# A minibinder against a DUF1508 domain-containing protein from Nocardia

We start with an 81-residue helical minibinder that lays its second and third helices, and the loop between them, across the strands of its target, a DUF1508 domain-containing protein from Nocardia. The target sequence may be just one domain of that protein.

The target: MAVSGTGAGSGGPLCPADATGGWEPAGTPDAPWLVKDYGEYRGRVTRTAGATCVWRVGRPDGSMLRESSARGVEEAKALADAWVARARGQAEGDRV

The starting design: SDKEIIRKIREAVEELYEEYKKKNIKLTKKSESSIKVFIEFLGNDITTLDDVLESASERVKIFKDDKELAKDFEERVKRVL

Structure prediction before any mutation:
Amino acid sequence: MAVSGTGAGSGGPLCPADATGGWEPAGTPDAPWLVKDYGEYRGRVTRTAGATCVWRVGRPDGSMLRESSARGVEEAKALADAWVARARGQAEGDRV
Amino acid sequence: SDKEIIRKIREAVEELYEEYKKKNIKLTKKSESSIKVFIEFLGNDITTLDDVLESASERVKIFKDDKELAKDFEERVKRVL
């Protein structure tokens, strides 16, 4: 059945099924978010009241490096992953 | 409109940051990086007002080690709203 104006994947709150690709559930039931530990970076994705998500990447010390919007949770996760991949390439790929 | 509100918030926060720099008020590295990232975020075309308000609420918490900044930031944002 189609449900007009509400969709689990587009406008609803983050759910456990969104925690894929190394992303883990975090926050509280009232304010859930996704978090990913890249090691030297930490990513976070939050859904806002609209249809958009906000993704953030920072250092473990709490310094914020990037914040931007995305149309949905899957795009937000992908953009954060891509940003980290680019940042690691610029740091000459120090993986140790 | 939402874009006008966002633009005014960005301008208010930019002005606040410039006032701090002009007065040689030192910010923690965490607070300074966060405010600069916020200003850039508000300049993005796809950013919604809901996104901005969630981001501002988070900034107030991040700024807790710079008590005057947290107060000043919140007042500047609320003044626009």

All structures here are computed, not measured, so take every effect on binding as a prediction.

From helix 2, the binder's V37 and F41 rest along the target stretch from M64 to S69. Helix 3 is more polar: its D51 makes hydrogen bonds, while its E54, E58 and R59 form salt bridges with target R56, R44 and E67, respectively. Mutations are always in the binder, and we compare each variant with the parent sequence, the best design up to that point.

1. We begin with K30V, S34V, F41P and D51F. In the parent sequence, K30 leans on target G62, S34 grazes target M64, and F41 covers target V54 and E67 through S69. D51 hydrogen-bonds to target T48, T52 and S69. On this prediction, the set would make binding much weaker, and no reliable pose emerges. Proline may disrupt helix 2, and phenylalanine cannot replace aspartate's hydrogen bonds, but we can't apportion the blame.

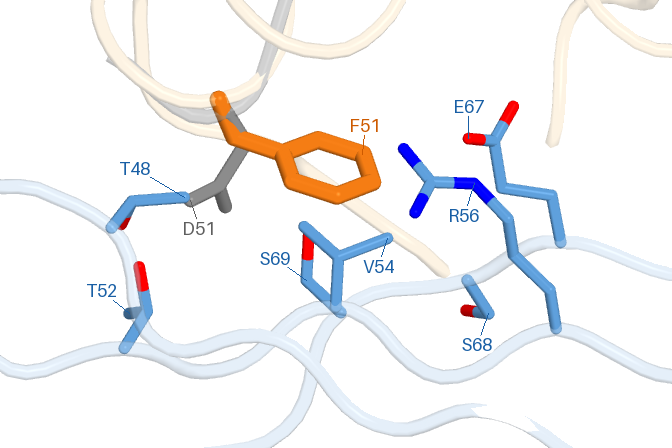
D51F overlaid on the parent pose near target T48, T52 and S69, with the old side chain gray, the new one orange and target residues blue. Here and below, any dashes link polar atoms that lie close in one sampled model; the text goes by what most predictions agree on, which may be fewer bonds.

2. Next come I46K, S55G, K61I and L69F. The binder's I46 sits against target S69 and its S55 hydrogen-bonds to target E67; the other two make no lasting contact. When these are applied, predicted binding weakens sharply. The model cannot place the binder with confidence, and this variant alone doesn't tell us which mutation matters.

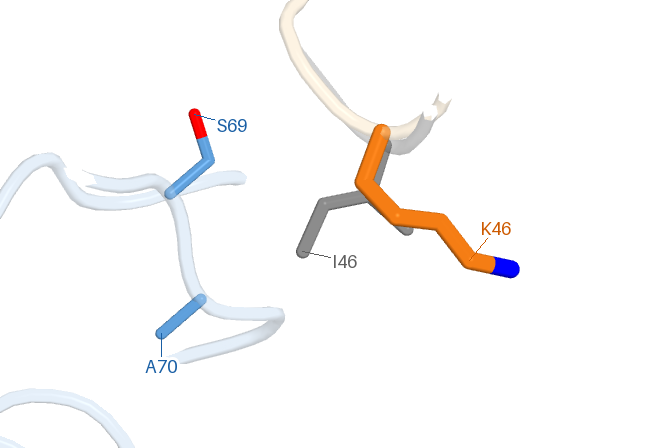
I46K overlaid on the parent pose, beside target S69 and A70.

3. Now take I46K by itself, replacing the loop isoleucine that touches target S69. Predicted binding after this mutation: greatly reduced, again without a dependable pose. In this parent sequence, then, I46K is enough to do the damage, perhaps because the loop still relies on the isoleucine's packing.

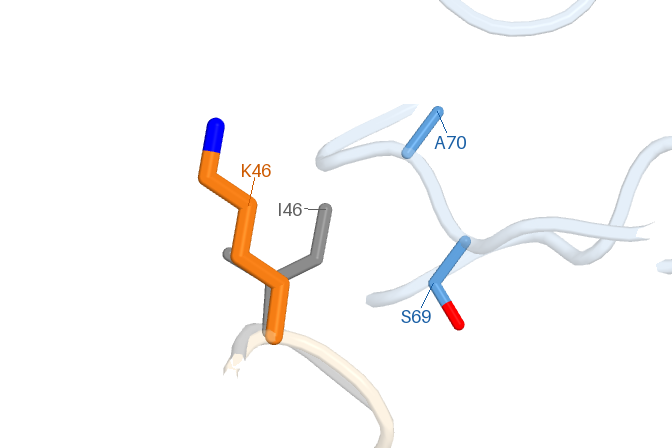
I46K overlaid on the parent pose, with target S69 and A70.

4. D50E lengthens an acidic side chain in helix 3 that lies against target A49. On this prediction, it would make binding about the same. The glutamate touches the same alanine, so the extra methylene seems to fit without adding anything. We keep the parent sequence.

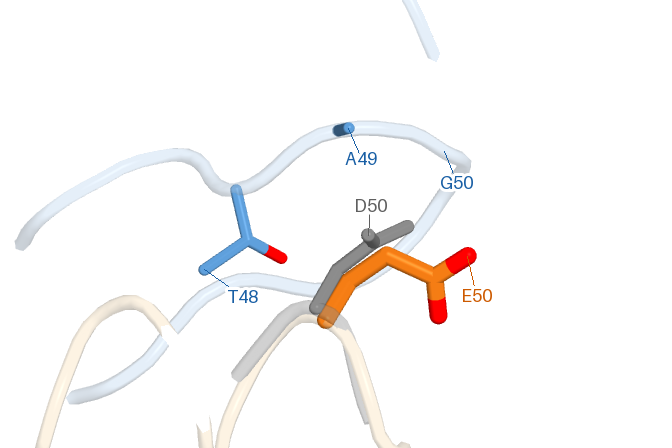
D50E beside target T48, A49 and G50.

5. D50M puts methionine in place of that same aspartate by target A49. With it, modelled contact with the target should weaken drastically, and no convincing pose is found. Since glutamate is tolerated, the position probably favors an acidic, or at least polar, side chain. It has no salt bridge to the target, though, so the contacts don't explain the size of the loss.

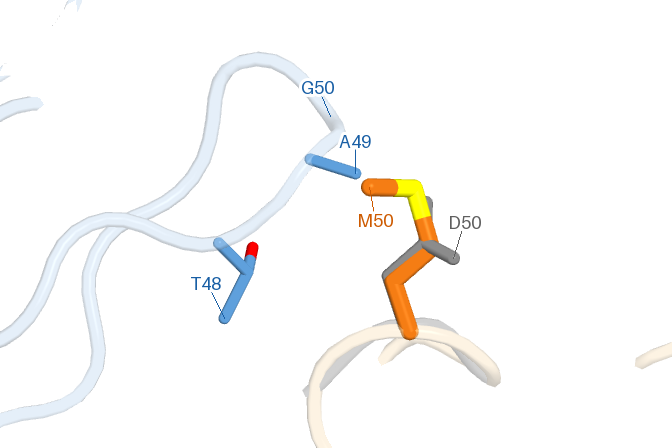
D50M overlaid on the parent pose, beside target T48, A49 and G50.

6. N44E changes a loop asparagine that hydrogen-bonds to target S68. Predicted binding after N44E: improved. The glutamate keeps that hydrogen bond and adds a salt bridge to target R66. The likely gain is a side chain with the reach and charge to serve both partners. N44E joins the parent sequence.

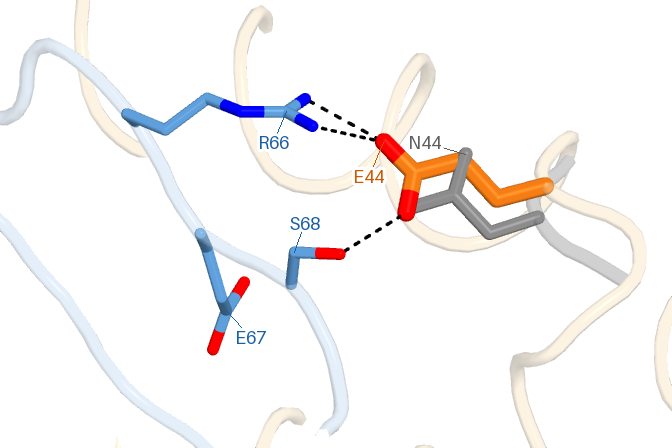
N44E with target R66, E67 and S68.

7. We try E44M, I46Q, T47N and E54H together. E44 holds target R66 and S68, I46 and T47 touch target S69, the latter only lightly, and E54 pairs with target R56. On this prediction, binding would be far weaker, with no trustworthy pose. Giving up the acids behind both salt bridges is a plausible cause, although no mutation is tested alone.

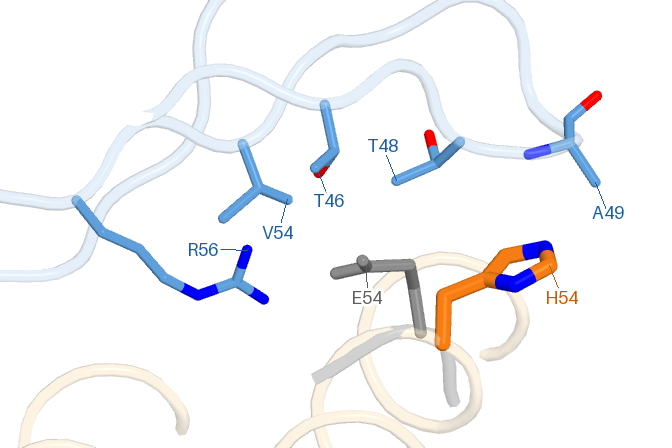
E54H overlaid on the parent pose, near target T46, T48 and R56.

8. S55G, on its own, removes the helix 3 serine that hydrogen-bonds to target E67. When it is applied, predicted binding strengthens. The glycine only brushes target R56 and E67, and the binder's F41 loses its contact with target S69, so no new bond explains the gain. Possibly, having no side chain lets the helix settle more comfortably over those charged residues. We carry S55G forward.

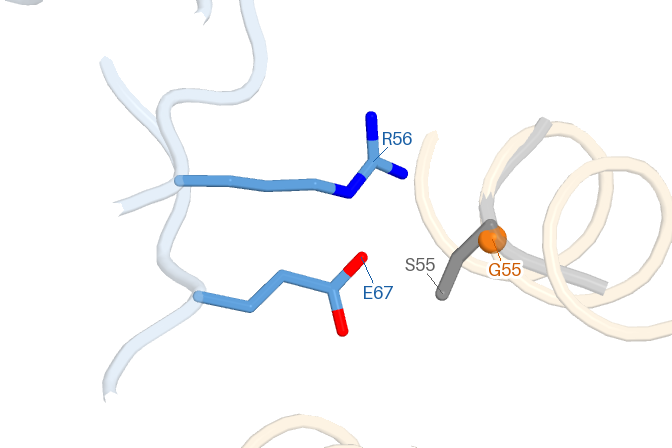
S55G next to target R56 and E67.

9. Here we combine E11K, I46K, A70R and E74K. Only I46 is at the interface, against target S69; the others sit in helices 1 and 4. Predicted binding after these mutations: improved. K46 lies along target S69 and hydrogen-bonds to its backbone. The binder's S33, F41 and D50 gain contacts with target M64, S69 and G50, respectively, while its D51 loses a hydrogen bond to target T48 and its E54 stops resting on that residue.

Remember that I46K was harmful in variant 3. It now has E44, G55 and three more positively charged positions for company, so its effect seems to depend on context. No single mutation earns the credit, and all four enter the parent sequence.

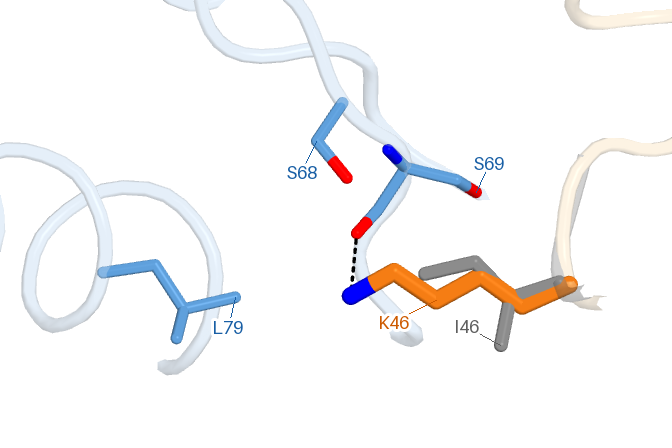
I46K with target S68, S69 and L79.

10. E58L replaces a helix 3 glutamate that forms a salt bridge with target R44 and lies against target R56. On this prediction, it would make binding much weaker. The leucine finds no stable partner and the binder shifts, losing S33's contact with target M64 and the contacts of F41 and the K46 hydrogen bond at target S69. That charge pair probably helps hold the whole binder in register.

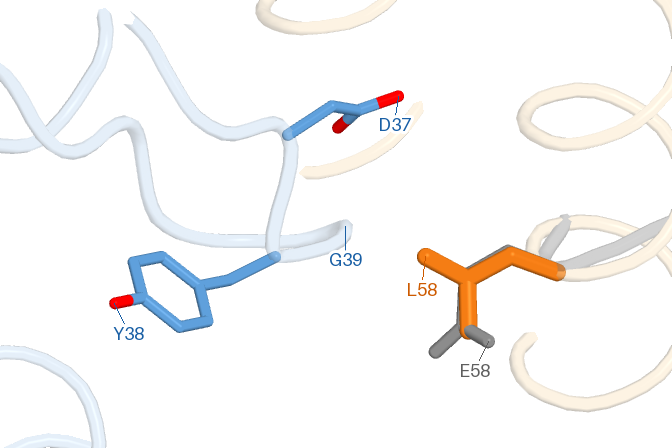
E58L, with the old binder overlaid on the new pose, near target D37, Y38 and G39.

11. T47H enlarges a loop residue that just skims target S69. When it is applied, predicted binding weakens greatly. The histidine does contact target S68 and hydrogen-bond to target S69. But along helix 2, K29 loses a salt bridge to target D61, S33 leaves target M64, and F41 leaves target V54. The bulkier ring seems to win local contacts by unseating the neighboring helix.

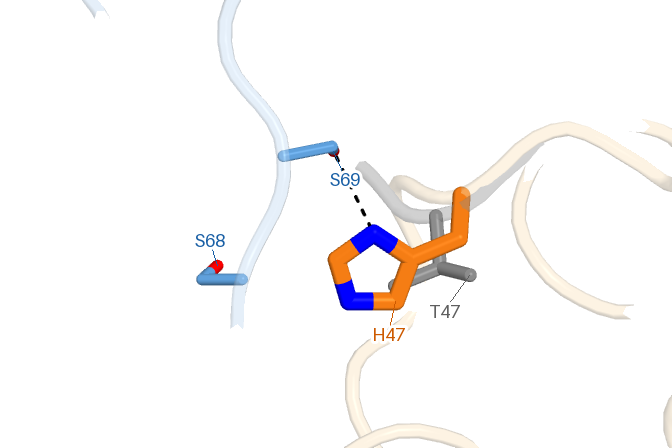
T47H beside target S68 and S69.

12. F38H alters a helix 2 phenylalanine that has only marginal contact with target E67. Predicted binding after F38H: sharply reduced, with no secure pose. So slight a contact hardly explains this. The hydrophobic ring may support the binder's own fold, a job the more polar histidine would do poorly.

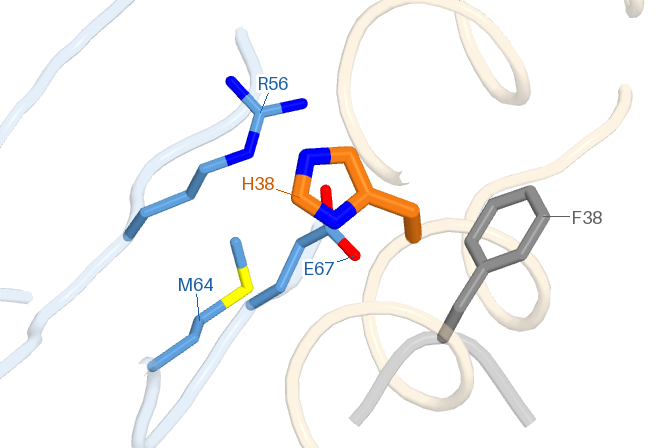
F38H overlaid on the parent pose, near target R56, M64 and E67.

13. Now consider K30R, F41Y, E44D and R59E. K30 touches target G62, F41 covers target V54 and E67 through S69, and E44 holds target R66 and S68. R59 rests on target M64 and pairs with target E67, though it also lies near target R56. On this prediction, binding would be far weaker, and the placement becomes uncertain. R59E turns an attraction to target E67 into a likely repulsion, and aspartate shortens the reach of binder position 44, but the effects can't be separated here.

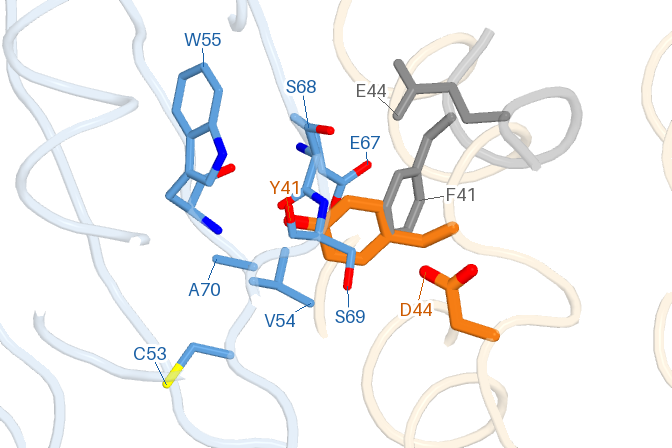
F41Y and E44D overlaid on the parent pose, near target V54, E67, S68 and S69.

14. K30E reverses the charge of the lysine lying against target G62. With it, modelled contact with the target should weaken severely, and no reliable pose remains. Target D61 is next door, so a new acid here may be repelled.

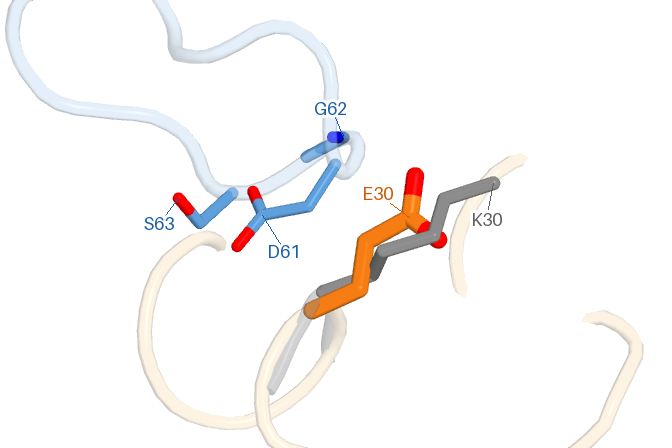
K30E overlaid on the parent pose, beside target D61, G62 and S63.

15. F41Y, alone this time, adds a hydroxyl to the ring covering target V54 and E67 through S69. Predicted binding after F41Y: greatly reduced, without a convincing pose. The site probably lacks room or a hydrogen-bonding partner for that hydroxyl. This mutation could by itself account for variant 13.

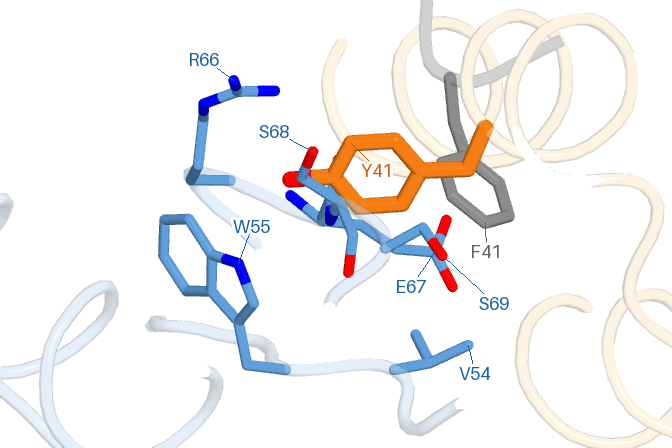
F41Y overlaid on the parent pose, among target V54, E67, S68 and S69.

16. G55N restores a side chain where glycine lightly touches target R56 and E67. On this prediction, it would make binding much weaker, and the model settles on no clear pose. With glycine favored over both serine and asparagine, the simplest inference is that space is tight.

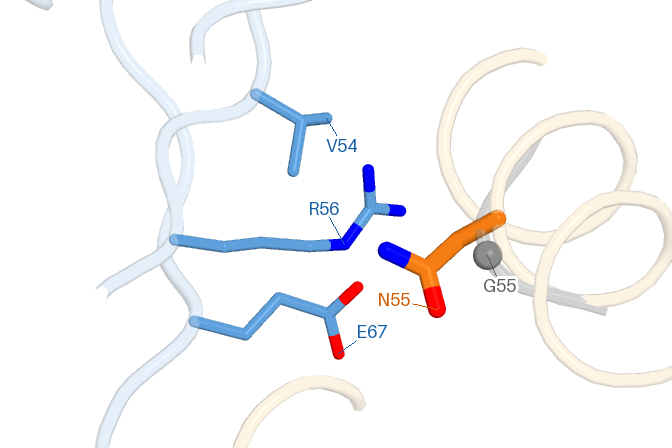
G55N overlaid on the parent pose, near target V54, R56 and E67.

17. We combine V37M, F41I, T48S and E54D. V37 lies along target M64 through E67, with F41 beside it over target V54 and E67 through S69. The binder's T48 grazes target T52, and its E54 touches target T46 and pairs with target R56. When these are applied, predicted binding weakens sharply, with no dependable pose. Reshaping both central hydrophobic residues could spoil the fit, as could shortening the acid, but none is isolated.

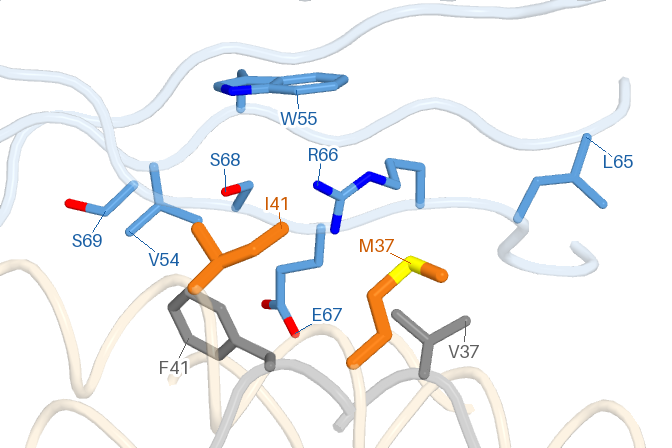
V37M and F41I overlaid on the parent pose, along target V54 and L65 through S69.

The best design overall is variant 9, carrying E11K, N44E, I46K, S55G, A70R and E74K. Its predicted binding is far better than the starting design's, and its interface is modelled with confidence.

Its sequence: SDKEIIRKIRKAVEELYEEYKKKNIKLTKKSESSIKVFIEFLGEDKTTLDDVLEGASERVKIFKDDKELRKDFKERVKRVL

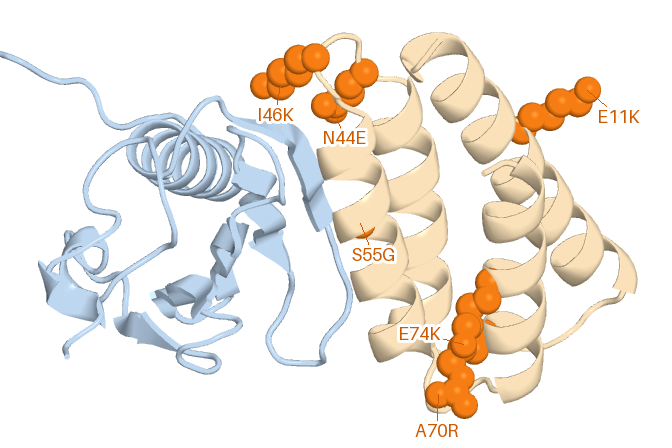
The whole final complex, with the target pale blue, the binder pale orange and the side chains that differ from the start as orange spheres.

So what does this target want? The predictions favor a close-fitting hydrophobic center, with binder V37 and F41 over target V54 and M64 through S69, and phenylalanine kept at binder position 38. Around that center they favor matched charges: binder E44 to target R66, E54 to target R56, E58 to target R44, R59 to target E67, and K29 to target D61. Binder D51 supplies hydrogen bonds to target T52 and S69. Of these pairings, single mutations test only E44 and E58.

Elsewhere in the binder, the predictions favor glycine at 55, either acid at 50, and lysine at 46 only alongside the other retained mutations. They argue against an acid at 30, histidine at 38 or 47, tyrosine at 41, asparagine at 55, and hydrophobic replacements for the acids at 50 and 58.